# Reading a minibinder's interface, mutation by mutation

A glutamate sits on a strand of our target, a DUF6438 domain-containing protein from Hymenobacter, and arginines from both helices of a 63-residue minibinder reach toward it. All structures and outcomes here are computed, with nothing measured at the bench.

Target: MRFLLGFLLLMGFAHLPACAQQGSTNKPIRYTPPKTKPAVSAPQVLLDTPVVAPKTQASAKLPILIFEKTPCFGRCPAYKATVYRNGRLSYEGLSNVPLLGQHELQLPAATVNHILKEAQRIGFARLQGVYSQNTSDLPSTYISILQPDCNLKEVRVEEGAPEELNKLLQYVHEQIMKVALPPTK

Starting binder: NLLEQLRNLLRYFEERFQRYEEQRSRLGPEGAEHNRRRYQRDLKLYDYFQRQFEEEEQQQQQQ

Co-folded model of the target and the binder:
């Protein structure tokens, strides 16, 4: 009696993918670009990223992690990494990294899962959006992770982040650098 | 739910564009150039995902 009703309710909730909860609007969201954008139309070079997706198209079309290290006036590694659920990595090396330019790479699925589990464990969802001392010339690390509410949460770190976040940032950087190497073997 | 996730992704980039504008006046010449390049990289991704949204919207309207 009571157990059958409980199971039906639980199955209904189990139907929710991690990102099913949205405020629903019937109107498409239109973006008006910044006023300076129309004059600086982007070159068509970027289109290489999306087409390498495998058969599992829905998960392969959406980034789950975006990681960016910005340039500094010294020898800071600088690159942008867009990571998809299947471990596909759209990488752009900017400076002071072994691999420069645009590349399509692959992270092991276990690595992506570990990053997501560590982010959940350290309470990434509750972190501040910015950790900085208002010194605008220091390099920043940006990490954005898809949250259960289907929004990417971005955290910018320049200085003063919690120890556990610093450990996560270092781990993500190291894993990306392991695959972002010129071919040697 | 792919349309909803694409809409959220587009909103994510829109929020980054606003932050680029807020940061623009605080940067020196080198920082401003790096910020402009970041904006342009994000804009390319935004345009790509906007097309994915439109294609997915049409497919779902056709069943």
């Amino acid at each position: 009696m009571r157990f059958l009703l409980g199971f039906l309710l639980l199955m209904g909730f189990a139907h929710l993918p991690a990102c099913a909860q949205q405020g629903s609007t019937n109107k498409p969201i239109r973006y008006t670009p910044p006023k300076t954008k129309p004059a600086v139309s982007a070159p068509q070079v970027l289109l290489d990223t999306p087409v390498v997706a495998p058969k599992t198209q829905a998960s392969a079309k959406l980034p789950i992690l975006i990681f960016e290290k910005t340039p500094c006036f010294g020898r800071c590694p600088a690159y942008k990494a867009t990571v998809y659920r299947n471990g596909r990595l759209s990488y752009e090396g900017l400076s002071n990294v072994p691999l420069l330019g645009q590349h399509e790479l692959q992270l092991p699925a276990a690595t992506v899962n570990h990053i997501l589990k560590e982010a959940q464990r350290i309470g990434f969802a509750r972190l501040q959006g910015v950790y900085s001392q208002n010194t605008s010339d220091l390099p920043s690390t940006y990490i954005s992770i898809l949250q259960p509410d289907c929004n990417l949460k971005e955290v910018r770190v320049e200085e003063g982040a919690p120890e556990e976040l610093n450990k996560l940032l270092q781990y993500v950087h190291e894993q990306i650098m392991k695959v972002a190497l010129p071919p040697t073997k | 739910n792919l349309l909803e996730q694409l809409r959220n992704l587009l909103r994510y980039f829109e929020e980054r564009f606003q932050r680029y504008e807020e940061q623009r006046s605080r940067l020196g010449p080198e920082g401003a150039e790096h910020n402009r390049r970041r904006y342009q990289r994000d804009l390319k991704l935004y345009d790509y995902f906007q097309r994915q949204f439109e294609e997915e919207e049409q497919q779902q309207q056709q069943q």

That glutamate is the target's Glu68. Mutations are always in the binder, and each mutant is compared with its parent, the best design so far.

## Mutant 1

Problem: With tryptophan in place of Gln5, methionine in place of His34 and serine in place of Leu45, would you predict stronger or weaker binding?

Solution: Much weaker, by prediction. In the parent, Gln5 rests against target Cys19 and Leu62, and His34 against target Pro71. The mutant cannot be placed reliably, so its contacts offer no explanation.

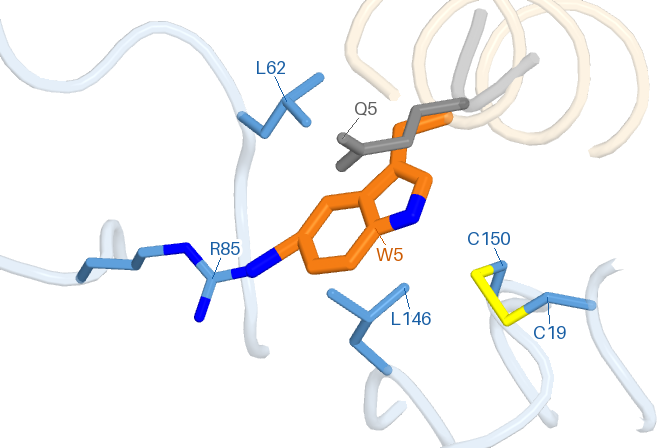
Tryptophan (orange) in place of Gln5 (gray), with target residues in blue, including Cys19, Leu62 and Cys150. Throughout, dashed lines are the polar contacts of just the one model drawn; some don't hold up in repeat predictions, and the text doesn't count them.

## Mutant 2

Problem: Is predicted binding preserved with valine in place of Leu6, arginine in place of Asn8 and methionine in place of Phe17?

Solution: No, it is predicted to fall sharply. The binder sits differently, and position 8 trades a hydrogen bond to the target's Cys150 backbone for contact with target Gly101. Positions 6 and 17 leave target Leu62 and Tyr31, respectively.

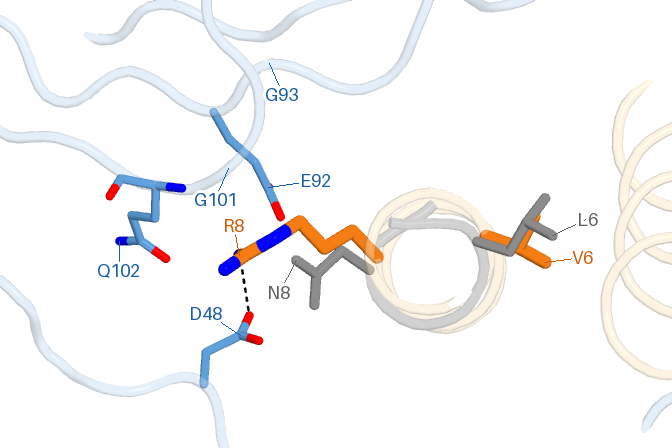
Arg8 and Val6, overlaid with the parent, near target Glu92, Gly101 and Gln102.

## Mutant 3

Problem: Do isoleucine in place of Leu2 and leucine in place of Phe17 hurt modelled binding?

Solution: Yes, badly, in the model. Their respective contacts with target Leu62 and Tyr31 vanish, and the shifted binder loses its Arg38 salt bridge to target Glu68. Both replacements are hydrophobic, so shape may matter.

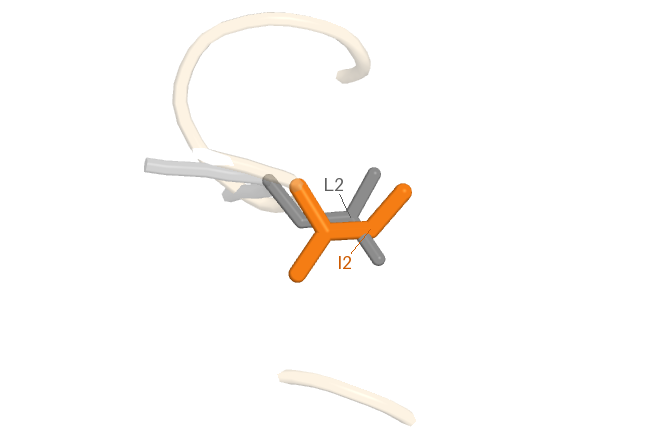
Isoleucine in place of Leu2, overlaid with the parent, with no target residue near enough to draw.

## Mutant 4

Problem: Given alanine in place of Leu6 and arginine in place of Lys44, do you expect a stronger or weaker binder?

Solution: A far weaker one is predicted. Alanine, perhaps too short, loses target Leu62. Arg44 pairs with target Asp137, but in a different binding arrangement: a new salt bridge need not mean a better interface.

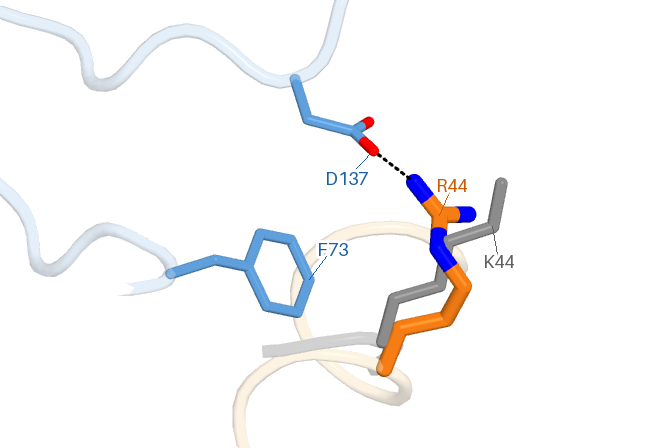
Arginine in place of Lys44, overlaid with the parent, near target Phe73 and Asp137.

## Mutant 5

Problem: Does predicted binding survive alanine in place of Leu2, phenylalanine in place of Leu9 and lysine in place of Tyr46?

Solution: No, computed binding drops steeply. The original side chains lie against target Leu62, Pro63 and Tyr31, respectively. Disturbed nonpolar packing is plausible, but no trustworthy complex emerges to confirm it.

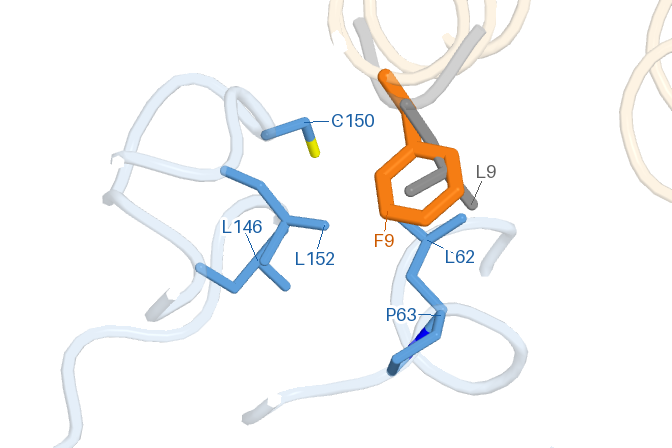
Phenylalanine in place of Leu9, near target Leu62, Pro63 and Leu152.

## Mutant 6

Problem: Is modelled binding hurt by isoleucine in place of both Leu9 and Leu43?

Solution: Yes, it is predicted to suffer. The binder relocates, taking position 9 from target Pro63 to target Pro71 and Leu94. Position 43 has no lasting contact either way. Isoleucine branches beside the backbone, which may suit these helices less well.

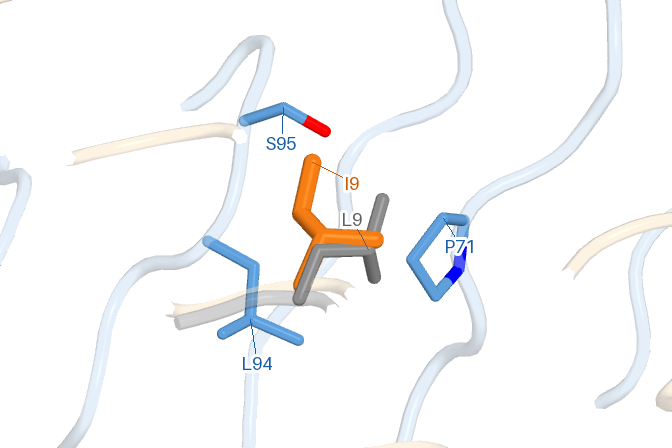
Isoleucine in place of Leu9, overlaid with the parent, near target Pro71 and Leu94.

## Mutant 7

Problem: Would aspartate in place of Leu2 and leucine in place of Phe17 strengthen or weaken predicted binding?

Solution: Weaken it, according to the model. The binder docks differently, and these positions again lose target Leu62 and Tyr31. A carboxylate is probably a poor partner for leucine, though neither mutation is tested alone.

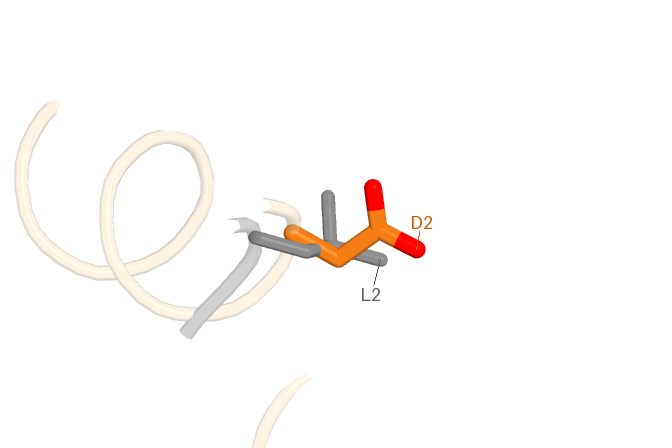
Aspartate in place of Leu2, overlaid with the parent, with no target residue close enough to show.

## Mutant 8

Problem: Is computed binding retained with methionine in place of Arg38 and asparagine in place of Gln40?

Solution: No, a large loss is predicted. Arg38 forms a salt bridge with target Glu68 and a hydrogen bond with target Tyr142. Uncharged methionine keeps neither, settling against target Lys80 and Glu92 as the binder shifts. Position 40 stays off the interface, making arginine's removal the likelier cause.

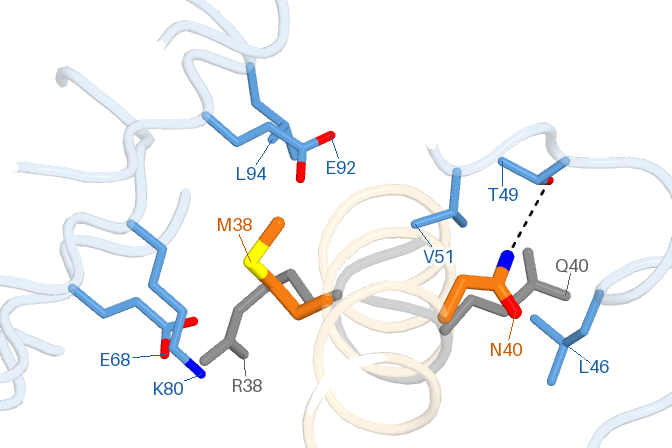
Met38 and Asn40, overlaid with the parent, with target Glu68, Lys80 and Glu92.

## Mutant 9

Problem: Do tyrosine in place of Arg7, histidine in place of Arg11 and leucine in place of Glu57 hurt predicted binding?

Solution: Yes, modelled binding declines. Tyr7 keeps the contact with target Ile29 and adds a hydrogen bond to its backbone. Position 11 loses only glancing contacts, and position 57 remains unengaged. These changes do not readily explain the decline.

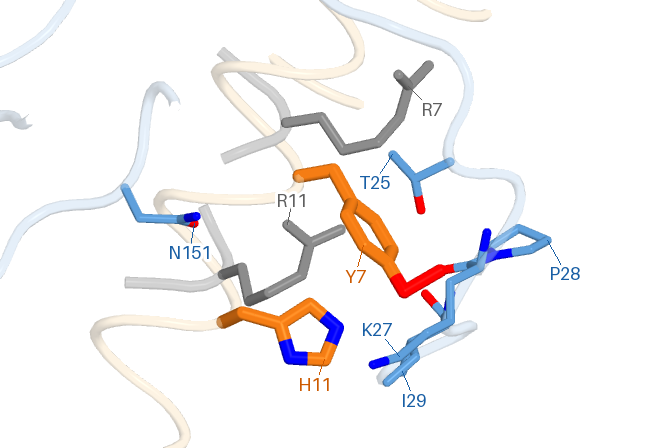
Tyr7 and His11, near target Pro28, Ile29 and Asn151.

## Mutant 10

Problem: With aspartate in place of Glu14, glutamine in place of Glu30 and arginine in place of Tyr39, would you predict stronger or weaker binding?

Solution: Far weaker, as computed. The parent's Glu14 and Glu30 lean on target Tyr31 and Phe73, while its Tyr39 grazes target Lys37. Arginine might repel that lysine, but without a dependable structure this is conjecture.

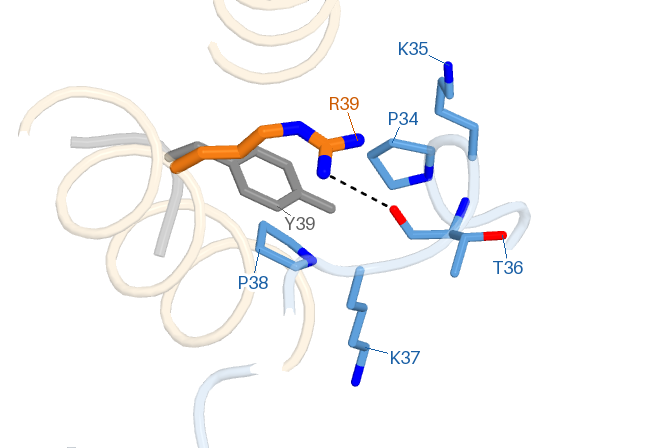
Arginine in place of Tyr39, near target Lys35, Thr36 and Lys37.

## Mutant 11

Problem: Is modelled binding preserved with arginine in place of Glu4, valine in place of Gln5 and histidine in place of Tyr46?

Solution: No, it is greatly reduced in the prediction. Arg4 hydrogen-bonds to the target's Asp149 backbone, and Val5 adds target Leu146 and Cys150 as neighbours. However, position 46 loses target Tyr31, and Leu6 slips off target Leu62. Such losses may outweigh the local gains.

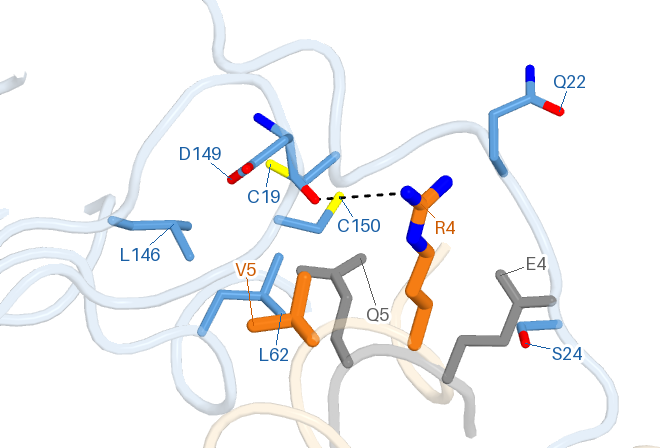
Arg4 and Val5, near target Leu62, Asp149 and Cys150.

## Mutant 12

Problem: Do isoleucine in place of Gln5 and asparagine in place of His34 harm computed binding?

Solution: Yes, the predicted harm is large. The binder shifts, position 5 exchanges target Cys19 for Cys150, and position 34 leaves target Pro71. Contacts also form elsewhere, so the cause is unclear.

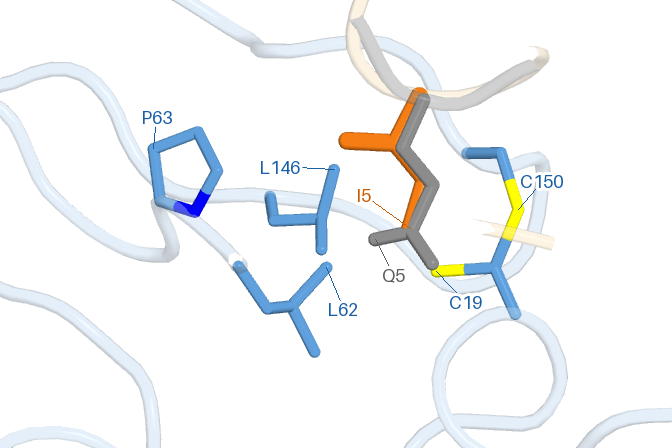
Isoleucine in place of Gln5, overlaid with the parent, near target Cys19, Leu62 and Cys150.

## Mutant 13

Problem: Given glutamine in place of Leu2, glycine in place of Arg38 and tyrosine in place of Leu43, do you expect stronger or weaker binding?

Solution: Weaker binding is predicted. In a different arrangement, position 2 loses target Leu62 and position 43 still lacks a partner. Glycine cannot pair with target Glu68 and may also loosen the helix.

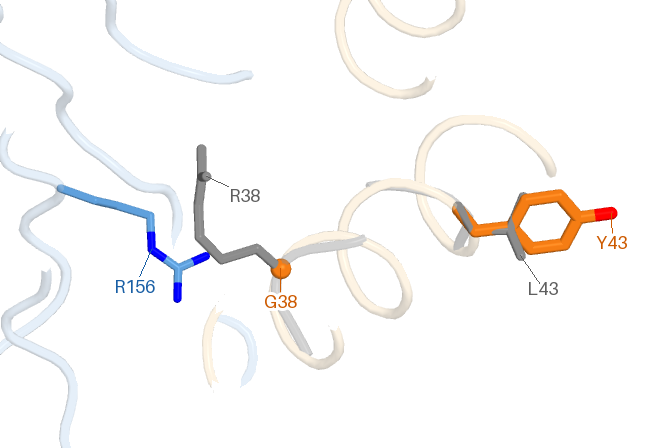
Gly38 and Tyr43, overlaid with the parent, with target Arg156.

## Mutant 14

Problem: Is predicted binding preserved with aspartate in place of His34 and glutamine in place of Arg37?

Solution: Preserved and improved in the model, so this mutant replaces the starting design as parent. Where histidine rests on target Pro71, Asp34 only brushes it, and position 37 has no stable contact before or after. The gain may be indirect: the binder shifts, and its Lys44 forms a salt bridge with target Glu92.

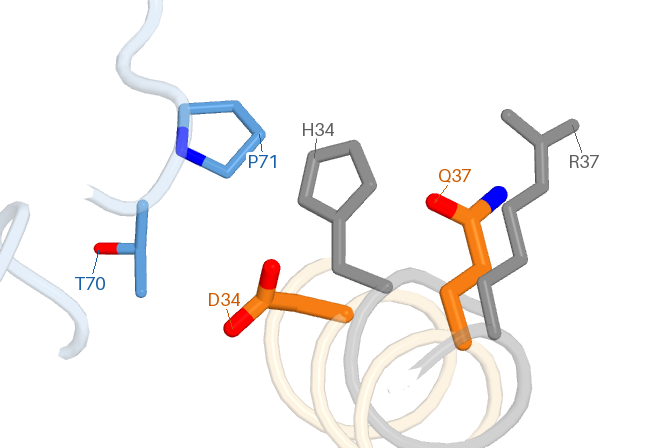
Asp34 and Gln37, with target Thr70 and Pro71.

## Mutant 15

Problem: Do glutamine in place of Asp34, aspartate in place of Gln50 and leucine in place of Gln52 hurt modelled binding?

Solution: No, predicted binding is essentially unchanged, and the parent stays. Positions 34 and 52 still skim the target. Positions 14, 46 and 50 all lose target Tyr31, suggesting that those contacts are dispensable here.

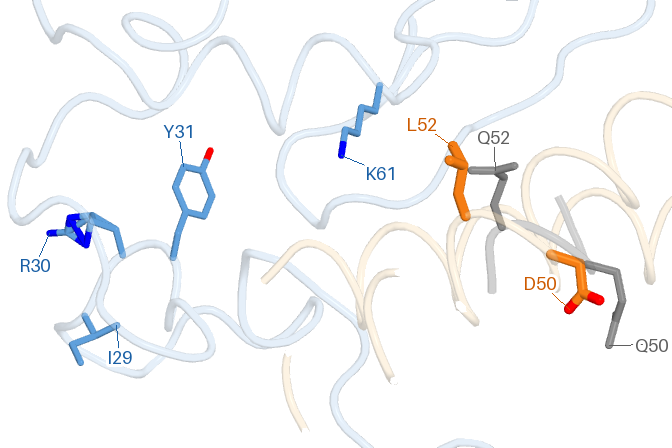
Asp50 and Leu52, with target Tyr31 and Lys61.

## Mutant 16

Problem: With leucine in place of Glu4, tyrosine in place of Phe17 and tryptophan in place of Glu21, would you predict a stronger or weaker binder?

Solution: Much weaker, by prediction. Leu4 gains packing against target Gln22 and Gly23, Tyr17 retains this parent's contact with target Pro34, and Trp21 reaches target Lys35 and Thr36. Tyr46 leaves target Tyr31, but mutant 15 tolerates that, so the drop remains unexplained.

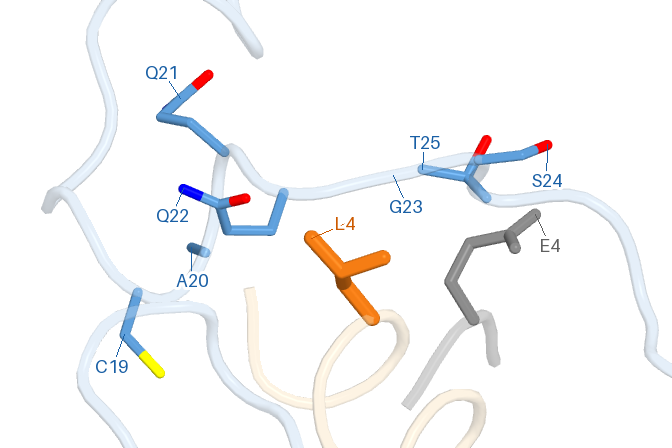
Leucine in place of Glu4, near target Gln22 and Gly23.

## Mutant 17

Problem: Does computed binding hold up with isoleucine in place of Arg41, aspartate in place of Leu45 and arginine in place of Gln60?

Solution: It is predicted to improve greatly, and this becomes the parent. Ile41 gives up a salt bridge to target Glu68 but still lies against target Glu92 and Leu94. Asp45 pairs with target Lys80, which leucine merely grazes, while position 60 stays clear. The binder's Arg16 also stops crowding that lysine. Better charge matching may explain the gain, though no mutation is isolated.

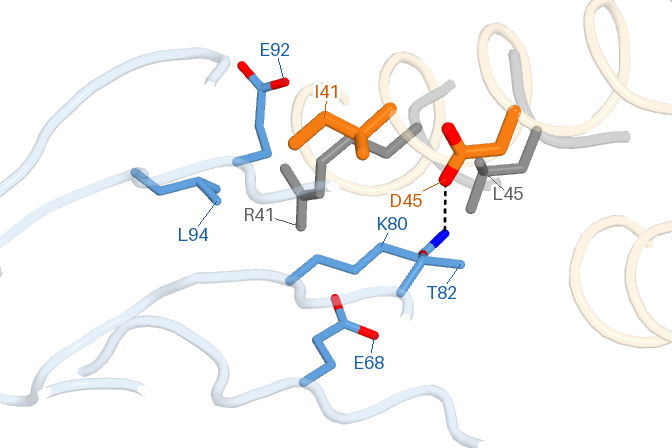
Ile41 and Asp45, near target Glu68, Lys80, Glu92 and Leu94.

## Mutant 18

Problem: Do tyrosine in place of Leu2, phenylalanine in place of Arg38 and valine in place of Phe53 hurt predicted binding?

Solution: Yes, severely, in the model. Tyr2 keeps target Leu62, and position 53 remains unengaged. Phe38 packs broadly, from target Glu68 to Pro71, but forfeits the salt bridge, and the binder's Asp42 now sits near that glutamate. Extra packing apparently cannot replace the positive charge.

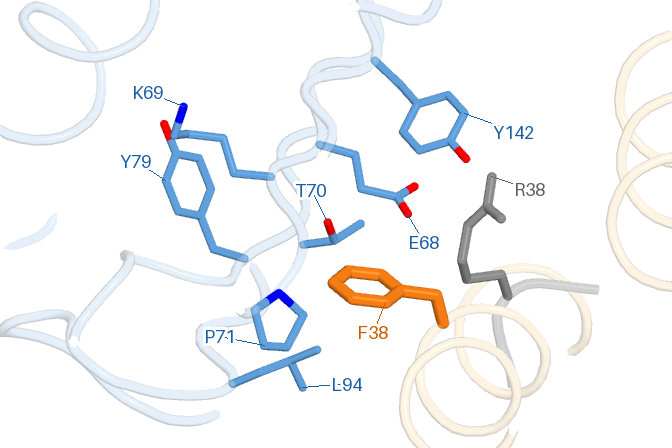
Phenylalanine in place of Arg38, near target Glu68, Thr70 and Pro71.

## What the target wants

The best design is mutant 17, predicted to bind far better than the start. It carries Asp34, Gln37, Ile41, Asp45 and Arg60.

Final binder: NLLEQLRNLLRYFEERFQRYEEQRSRLGPEGAEDNRQRYQIDLKDYDYFQRQFEEEEQQRQQQ

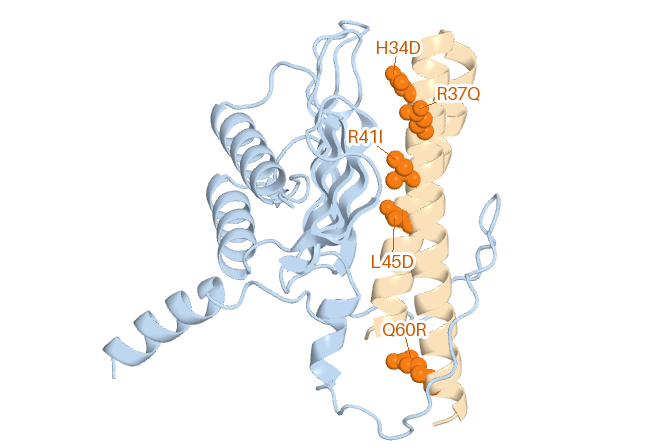
The final complex, with the target pale blue, the binder pale orange and the changed side chains as orange spheres.

The predictions favor complementary charges across the target's strands. Binder Arg16 and Arg38 meet target Glu68, binder Arg16 and Arg19 meet target Glu154, binder Asp42 and Asp45 meet target Lys80, and binder Lys44 meets target Glu92. Position 41 can be hydrophobic, at least alongside Asp45.

They also favor keeping the binder's leucines at positions 2, 6 and 9 against target Leu62 and Pro63. Binder Asn8 hydrogen-bonds to the target's Cys150 backbone, and Tyr12, never mutated, combines packing against target Ile66 and Leu152 with hydrogen bonds to target Ser144 and Glu154.

Because every mutant combines mutations, these preferences are inferences. With that caution, the predictions argue against removing the charge at position 38, reshaping those leucines, or adding bulk at the rim merely to touch more of the target.